# Side-chain changes in an antibody Fv against a DUF2384 protein

The target was a DUF2384 domain-containing protein from Bacteroidota. The binding site was mostly helical, with an adjoining loop and a small contribution from strands.

Target sequence: MADGLIQEIRDKWLQIIAFVEERFDKKPDLNAILFLIGVRELGELRDTPFSKEEKVHLMHIATCKILSYSGYYEHVGSDQNGWPAWENIIPLPNLGYLEQENLMRQHIVEYFEYEEIIQFH

Starting Fv: VH: QVQLVQSGAEVKKPGASVKVSCKASGYTFTIYRSNWMRQAPGQGLEWMGWINSNSGGTTYADKFQGRVTFTLDTSISTAYMELSRLRSDDTAVYYCARLPFFFYDLGLSKWGQGTLVTVSS VL: DVVMTQSPLSLPVTLGQPASISCRSSQSLLSSFGNNFLHWYLQKPGQSPQLLIYLASNLAWGVPDRFSGSGSGTDFTLKISRVEAEDVGVYYCMQIAYGPLTFGQGTKLEIK

Predicted structure:
Amino acid sequence: MADGLIQEIRDKWLQIIAFVEERFDKKPDLNAILFLIGVRELGELRDTPFSKEEKVHLMHIATCKILSYSGYYEHVGSDQNGWPAWENIIPLPNLGYLEQENLMRQHIVEYFEYEEIIQFH
Amino acid sequence: QVQLVQSGAEVKKPGASVKVSCKASGYTFTIYRSNWMRQAPGQGLEWMGWINSNSGGTTYADKFQGRVTFTLDTSISTAYMELSRLRSDDTAVYYCARLPFFFYDLGLSKWGQGTLVTVSS
Amino acid sequence: DVVMTQSPLSLPVTLGQPASISCRSSQSLLSSFGNNFLHWYLQKPGQSPQLLIYLASNLAWGVPDRFSGSGSGTDFTLKISRVEAEDVGVYYCMQIAYGPLTFGQGTKLEIK
Repeated sequence: MADGLIQEIRDKWLQIIAFVEERFDKKPDLNAILFLIGVRELGELRDTPFSKEEKVHLMHIATCKILSYSGYYEHVGSDQNGWPAWENIIPLPNLGYLEQENLMRQHIVEYFEYEEIIQFH
Repeated sequence: QVQLVQSGAEVKKPGASVKVSCKASGYTFTIYRSNWMRQAPGQGLEWMGWINSNSGGTTYADKFQGRVTFTLDTSISTAYMELSRLRSDDTAVYYCARLPFFFYDLGLSKWGQGTLVTVSS
Repeated sequence: DVVMTQSPLSLPVTLGQPASISCRSSQSLLSSFGNNFLHWYLQKPGQSPQLLIYLASNLAWGVPDRFSGSGSGTDFTLKISRVEAEDVGVYYCMQIAYGPLTFGQGTKLEIK
């Protein structure tokens, strides 16, 4: 059971990597994918680079969005800069960091599916 | 930037309890895990568990389950570790360490200076 | 629990010479995103541990570039290209991939 689901997520993950690599001409790491999701959730066109602090904030916005599928976060409007604001409403799981990445990968796959960004094969 | 300052050394008798504090001074992250480790004289490091700064959720290493309690006072940026029913082999330096909760910021870990707890009759 | 095994446990080194410390884990610390969840710490005499290398190969802020980390999966190496007197202490690898977090036994580096 778990082996089949793990393989399905891994296969979809590889398709996400390929999709992003095709568009940006480089293989993304996890931080890059979270950053891109965060930029998409912001929805704002910007002609200046994001600062390091802003990039971390966008990765956190992405994290809140994707973990909201499991009820951990609720969108509560915008912050003082007009960026999406999220509230943690269910305690985050106390996982080791590799386990946390696996949880994130699972939810990133769901993001690409729910948002219909790619057609998985 | 962030300093973790632990409470002073303690001398305890077997059967007593000890409570070690760990206070952050300066700038702190809003989401982190306070880890507790110990190091018996001349021995290696041993992880005791962690507490999530956001939820207060705890995980204790099996060896300490039932004897250790972690708490937080977020209003003063302080974590606490209480170890009960002390034995002579609990003599050690006890460390707190903060790790960012999320994997994308792991270069920012900080350790306290350590607290020597001596258990003797 | 993930068992971390360091070798050697004692490492006498002549000043100015290279040093190398091995760390092996009982299961892979490599994520499918390419991160190796392994940190290296140095505990100098009388001090708390300080972070040297995070995620197997990244130098922590302020750490001299004579330190380097390499390896992937289950086998990791910390190298010091030229040992200085200030490098004396006990080196620990720590895995952060899985709870409970676990340390290697430590490698005591001494100047001979």

The structures and binding effects described here may be plausible, but all were computed and none measured. Antibody residues are marked HC (heavy chain) or LC (light chain), and unmarked residues belong to the target. Numbering runs sequentially along each chain rather than by an antibody scheme. Each design was built on the best one so far, the baseline, and compared with it.

## HC I to Y at position 31

Changing I to Y at HC position 31, in CDR-H1, was predicted to stabilize the complex. The isoleucine had only grazed H60 and Y73, whereas the tyrosine lay against V56, H57 and H60. Its longer, flat side chain probably suited this histidine-bearing helix face. Other contacts shifted too, including a new hydrogen bond from HC N54 to Y73. This design became the baseline.

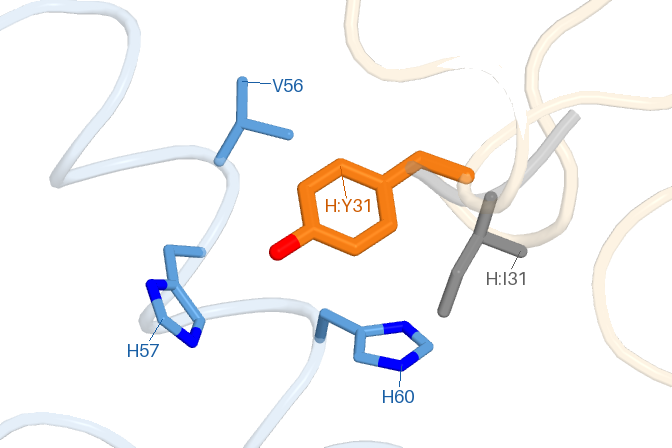
HC I to Y at position 31 near V56, H57 and H60, with the old binder laid onto the new pose (old side chain gray, new orange, target residues blue). Throughout, dashed lines are the polar contacts of just the one model drawn; only those that persist from model to model count as bonds in the text.

## LC S to Y at position 32 and G to L at position 99

Together, S to Y at LC position 32 and G to L at LC position 99 were predicted to stabilize the complex. Both original residues had made only faint contact. In CDR-L1, the tyrosine reached I6 and hydrogen-bonded to D3, with a backbone hydrogen bond to R10. In CDR-L3, the leucine covered the loop at N94, L95 and G96. Either may have helped by filling unused space, and both were kept.

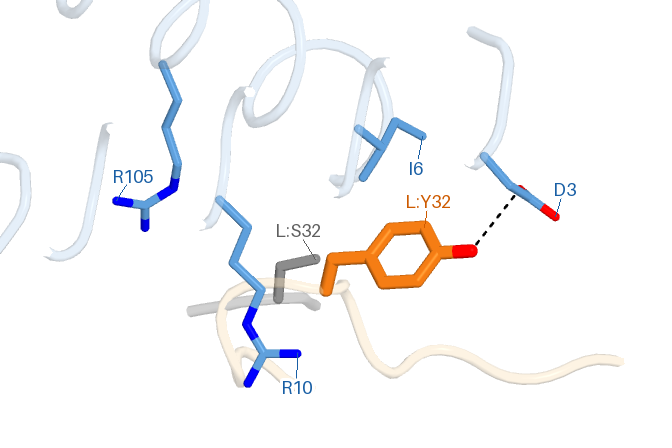
LC S to Y at position 32, with D3, I6, R10 and R105.

## HC Y to H at position 31 and LC L to E at position 29

Y to H at HC position 31, with L to E at LC position 29, was predicted to destabilize the complex strongly. The histidine hydrogen-bonded to Y73 but gave up the tyrosine's hold on V56, H57 and H60. The glutamate lost the leucine's light touch on L98. The uncovered helix seemed the likelier cause, though the added charge could have contributed. The baseline stood.

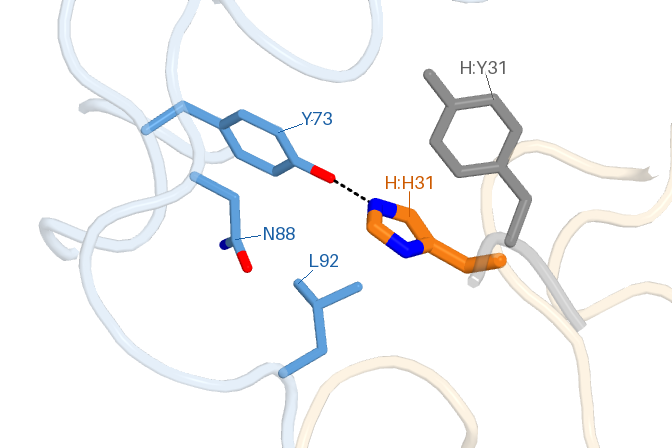
HC Y to H at position 31 near Y73, N88 and L92, with the old binder laid onto the new pose.

## LC N to T at position 35

Predicted stability was essentially unchanged by N to T at LC position 35, in CDR-L1. Threonine hydrogen-bonded to E101 just as asparagine had, suggesting that either small polar side chain could serve this carboxylate. The change was not kept.

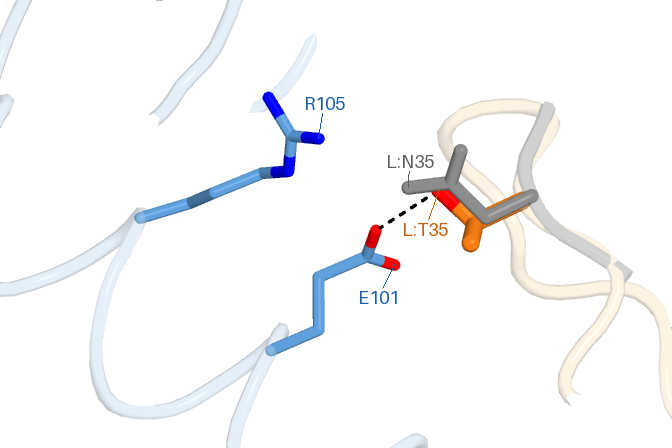
LC N to T at position 35, beside E101 and R105.

## HC T to Q at position 58 and T to G at position 59

In CDR-H2, T to Q at HC position 58 and T to G at HC position 59 were predicted to leave the complex about as stable as before. Glycine surrendered the threonine's hydrogen bond and close contact with N94. However, the HC Q58 backbone and HC W50 picked up hydrogen bonds to that same residue, which may have compensated. Neither change was carried forward.

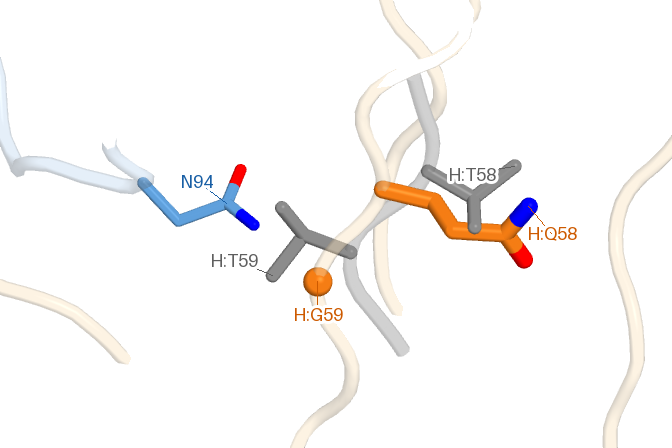
HC T to Q at position 58 and T to G at position 59, next to N94.

## HC Y to T at position 31 and LC Y to K at position 98

Combining Y to T at HC position 31 with Y to K at LC position 98 was predicted to destabilize the complex severely. The short threonine retained only a trace of contact with H60. In CDR-L3, the tyrosine had rested against L98 and E99, while lysine merely brushed G96. Aromatic contact vanished on both chains at once, so the cost could not be assigned to either. The design was dropped.

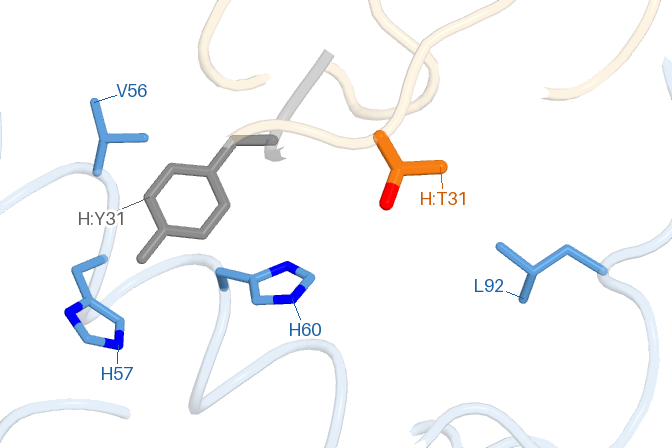
HC Y to T at position 31, with V56, H57, H60 and L92.

## LC G to D at position 34

G to D at LC position 34 was predicted neither to stabilize nor to destabilize the complex appreciably. This CDR-L1 glycine had no steady partner, and aspartate formed a salt bridge with R10. Meanwhile, HC Y104 lost contact with H60, as did HC L106 with Y97. Those losses, or the cost of stripping water from charged groups, may have cancelled the gain. The glycine stayed.

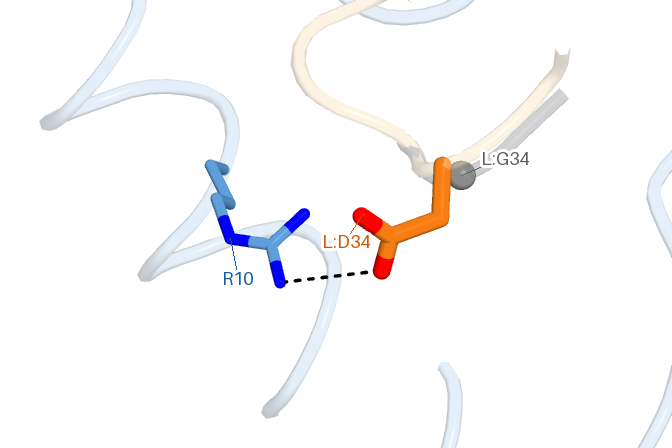
LC G to D at position 34, beside R10.

## HC N to E at position 54, G to S at 57, L to S at 99 and Y to W at 104

Four HC changes, N to E at position 54, G to S at 57, L to S at 99 and Y to W at 104, were jointly predicted to stabilize the complex. In CDR-H2, glutamate turned the asparagine's glancing contacts into hydrogen bonds with H60 and Y73 and packing against Y73 and N88. HC S57 only just reached P91.

In CDR-H3, HC S99 hydrogen-bonded to Y97, which leucine had scarcely touched. HC W104 kept the backbone bond to N31 and lay against V56 and M59, but lost the tyrosine's hydrogen bonds to H60 and T63. Better-placed polar groups and a broader ring on nonpolar surface could both have helped. All four changes entered the baseline.

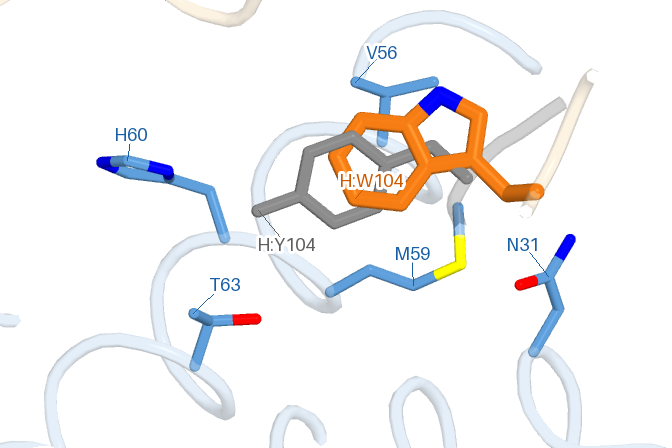
HC Y to W at position 104, among N31, V56, M59, H60 and T63.

## HC Y to S at position 31 and F to N at position 103

Y to S at HC position 31 plus F to N at HC position 103 was predicted to destabilize the complex. Serine made no lasting contact where tyrosine had covered V56, H57 and H60. The CDR-H3 phenylalanine had sat against L30, Y97 and E101, while asparagine only skimmed N31. Losing either ring could have mattered, and the baseline was retained.

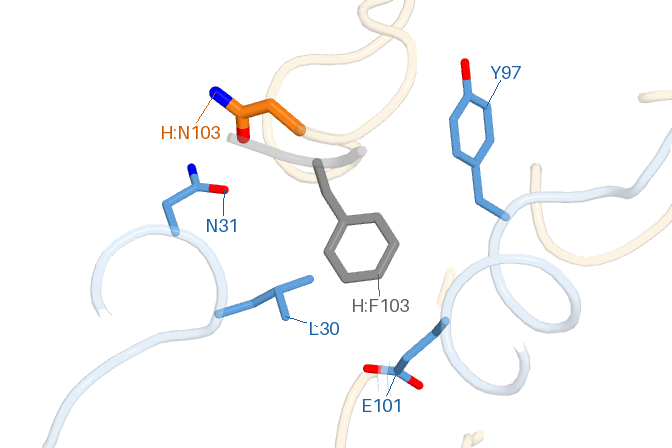
HC F to N at position 103, with L30, N31, Y97 and E101.

## HC R to F at position 33 and F to G at position 103

The design with R to F at HC position 33 and F to G at HC position 103 was predicted to stabilize the complex. The changed residues' own contacts did not explain this. In CDR-H1, arginine had weakly touched Y97 and Q100, and phenylalanine found no steady partner. Glycine gave up the packing against L30, Y97 and E101.

The neighbours offered a clue: HC F101 gained packing with Q100 and L103, and HC F102 now lay against L30, Y97 and E101. Glycine may have let CDR-H3 settle with another ring in the vacated spot, although removing the arginine could also have helped. Both changes were kept.

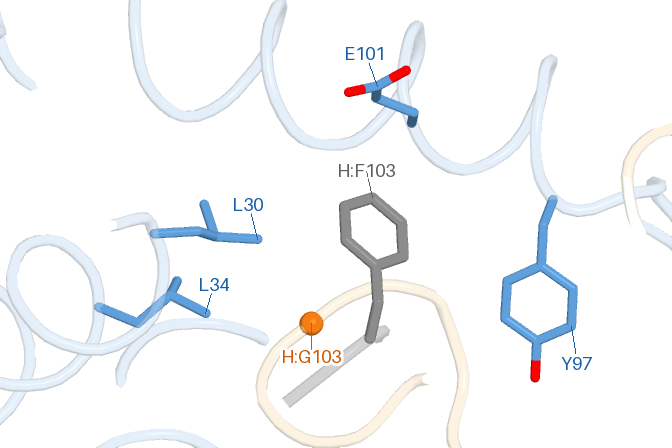
HC F to G at position 103, with L30, L34, Y97 and E101.

## HC S to F at position 99 and W to N at position 104

Changing S to F at HC position 99 and W to N at HC position 104 was predicted to destabilize the complex. Phenylalanine, lacking a hydroxyl, lost the hydrogen bond to Y97. Asparagine left V56, M59 and H60 and hardly reached N31. The new ring apparently did not make up for these losses, and neither change was adopted.

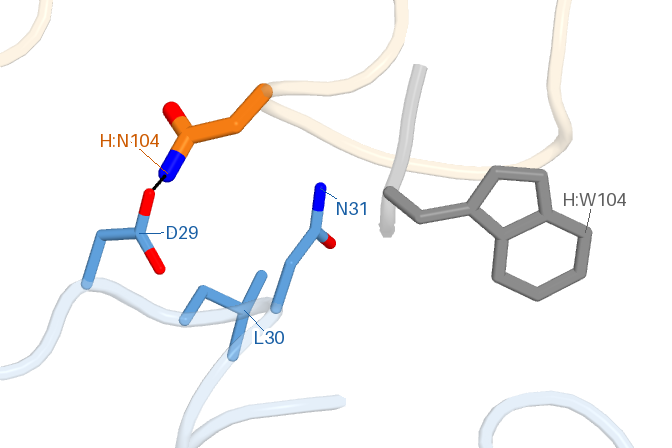
HC W to N at position 104 near D29, L30 and N31, with the old binder laid onto the new pose.

## HC T to E at position 58 and F to E at position 102

T to E at HC position 58 and F to E at HC position 102 were predicted to destabilize the complex greatly. No reliable bound arrangement emerged, so the new contacts were unknown. HC T58 had been marginal, but HC F102 had nestled among L30, Y97, Q100, E101 and M104. A carboxylate would plausibly be unwelcome in that partly hydrophobic spot beside E101. The baseline remained.

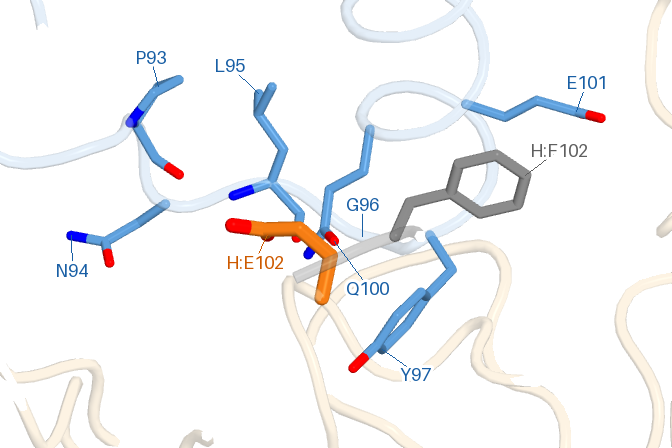
HC F to E at position 102, laid onto the earlier design's pose, with P93 through Y97, Q100 and E101.

## HC Y to S at position 31 and E to I at position 54

Pairing Y to S at HC position 31 with E to I at HC position 54 was predicted to destabilize the complex sharply. Serine lost the close fit with V56 and H60, and isoleucine neither hydrogen-bonded to Y73 nor met N88. HC F101 also lost packing with Q100, L103 and M104, suggesting that the disturbance spread into CDR-H3. Both changes were discarded.

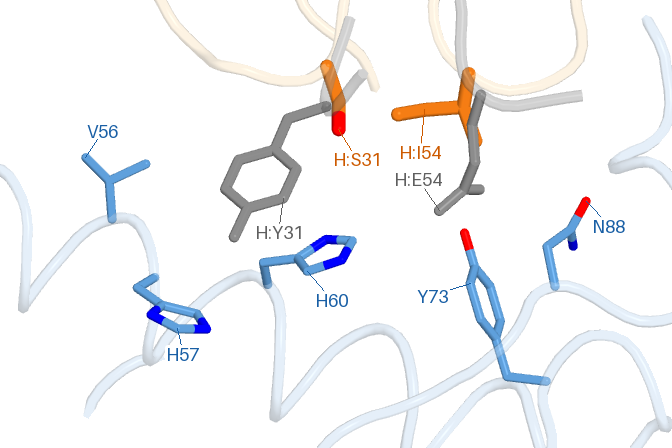
HC Y to S at position 31 and E to I at position 54, with V56, H57, H60, Y73 and N88.

## LC L to N at position 29 and I to P at position 96

With L to N at LC position 29 and I to P at LC position 96, predicted stability stayed about level. Asparagine lost only a faint contact with L98. Proline lost the isoleucine's packing against Y97 but kept the backbone-to-backbone hydrogen bond, presumably through its carbonyl. HC S99 and HC F102 also lost contacts with Y97, perhaps partly offset by LC F33 reaching N102. The baseline was unchanged.

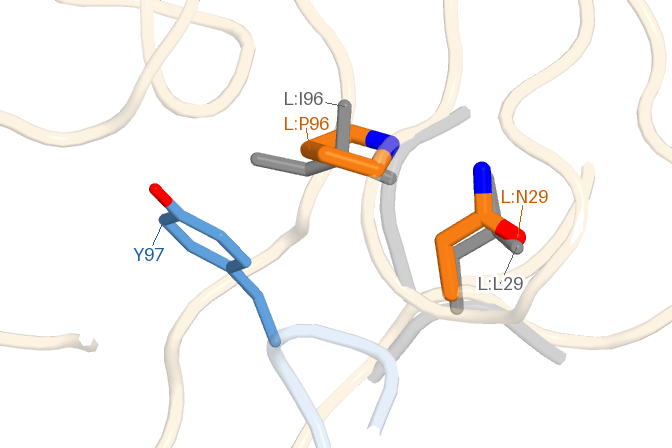
LC I to P at position 96 and L to N at position 29, with Y97.

## The resulting Fv and what the target favored

The best design was the one that added HC F33 and HC G103. It also carried HC Y31, HC E54, HC S57, HC S99, HC W104, LC Y32 and LC L99. Its interface was modelled with confidence, and its complex was predicted to be far more stable than the starting one.

Final Fv: VH: QVQLVQSGAEVKKPGASVKVSCKASGYTFTYYFSNWMRQAPGQGLEWMGWINSESGSTTYADKFQGRVTFTLDTSISTAYMELSRLRSDDTAVYYCARSPFFGWDLGLSKWGQGTLVTVSS VL: DVVMTQSPLSLPVTLGQPASISCRSSQSLLSYFGNNFLHWYLQKPGQSPQLLIYLASNLAWGVPDRFSGSGSGTDFTLKISRVEAEDVGVYYCMQIAYLPLTFGQGTKLEIK

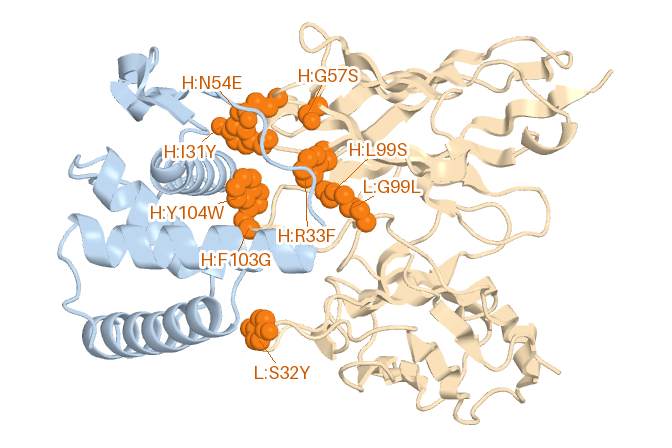
The whole final complex, with the target pale blue, the binder pale orange and side chains that differ from the start as orange spheres.

The predictions favored aromatic side chains against the target's helices: HC Y31 and HC W104 around V56 and H60, and HC F101 and HC F102 around Q100 and M104. LC Y32 and LC F33 extended that cover to I6 and R10, while LC L99 lay along the loop. Polar groups completed the interface, with HC E54 bonding to Y73, HC S99 and the CDR-L3 backbone to Y97, and asparagine or threonine at LC position 35 to E101.

The predictions disfavored every design that replaced HC Y31 with something smaller, and those with HC E102, HC N104, HC F99, HC I54 or LC K98, though each of these came with a second change. An added salt bridge to R10 brought no net predicted gain. Bulk was not always preferred either, since the favored design had glycine at HC position 103, with the neighbouring ring covering that part of the target.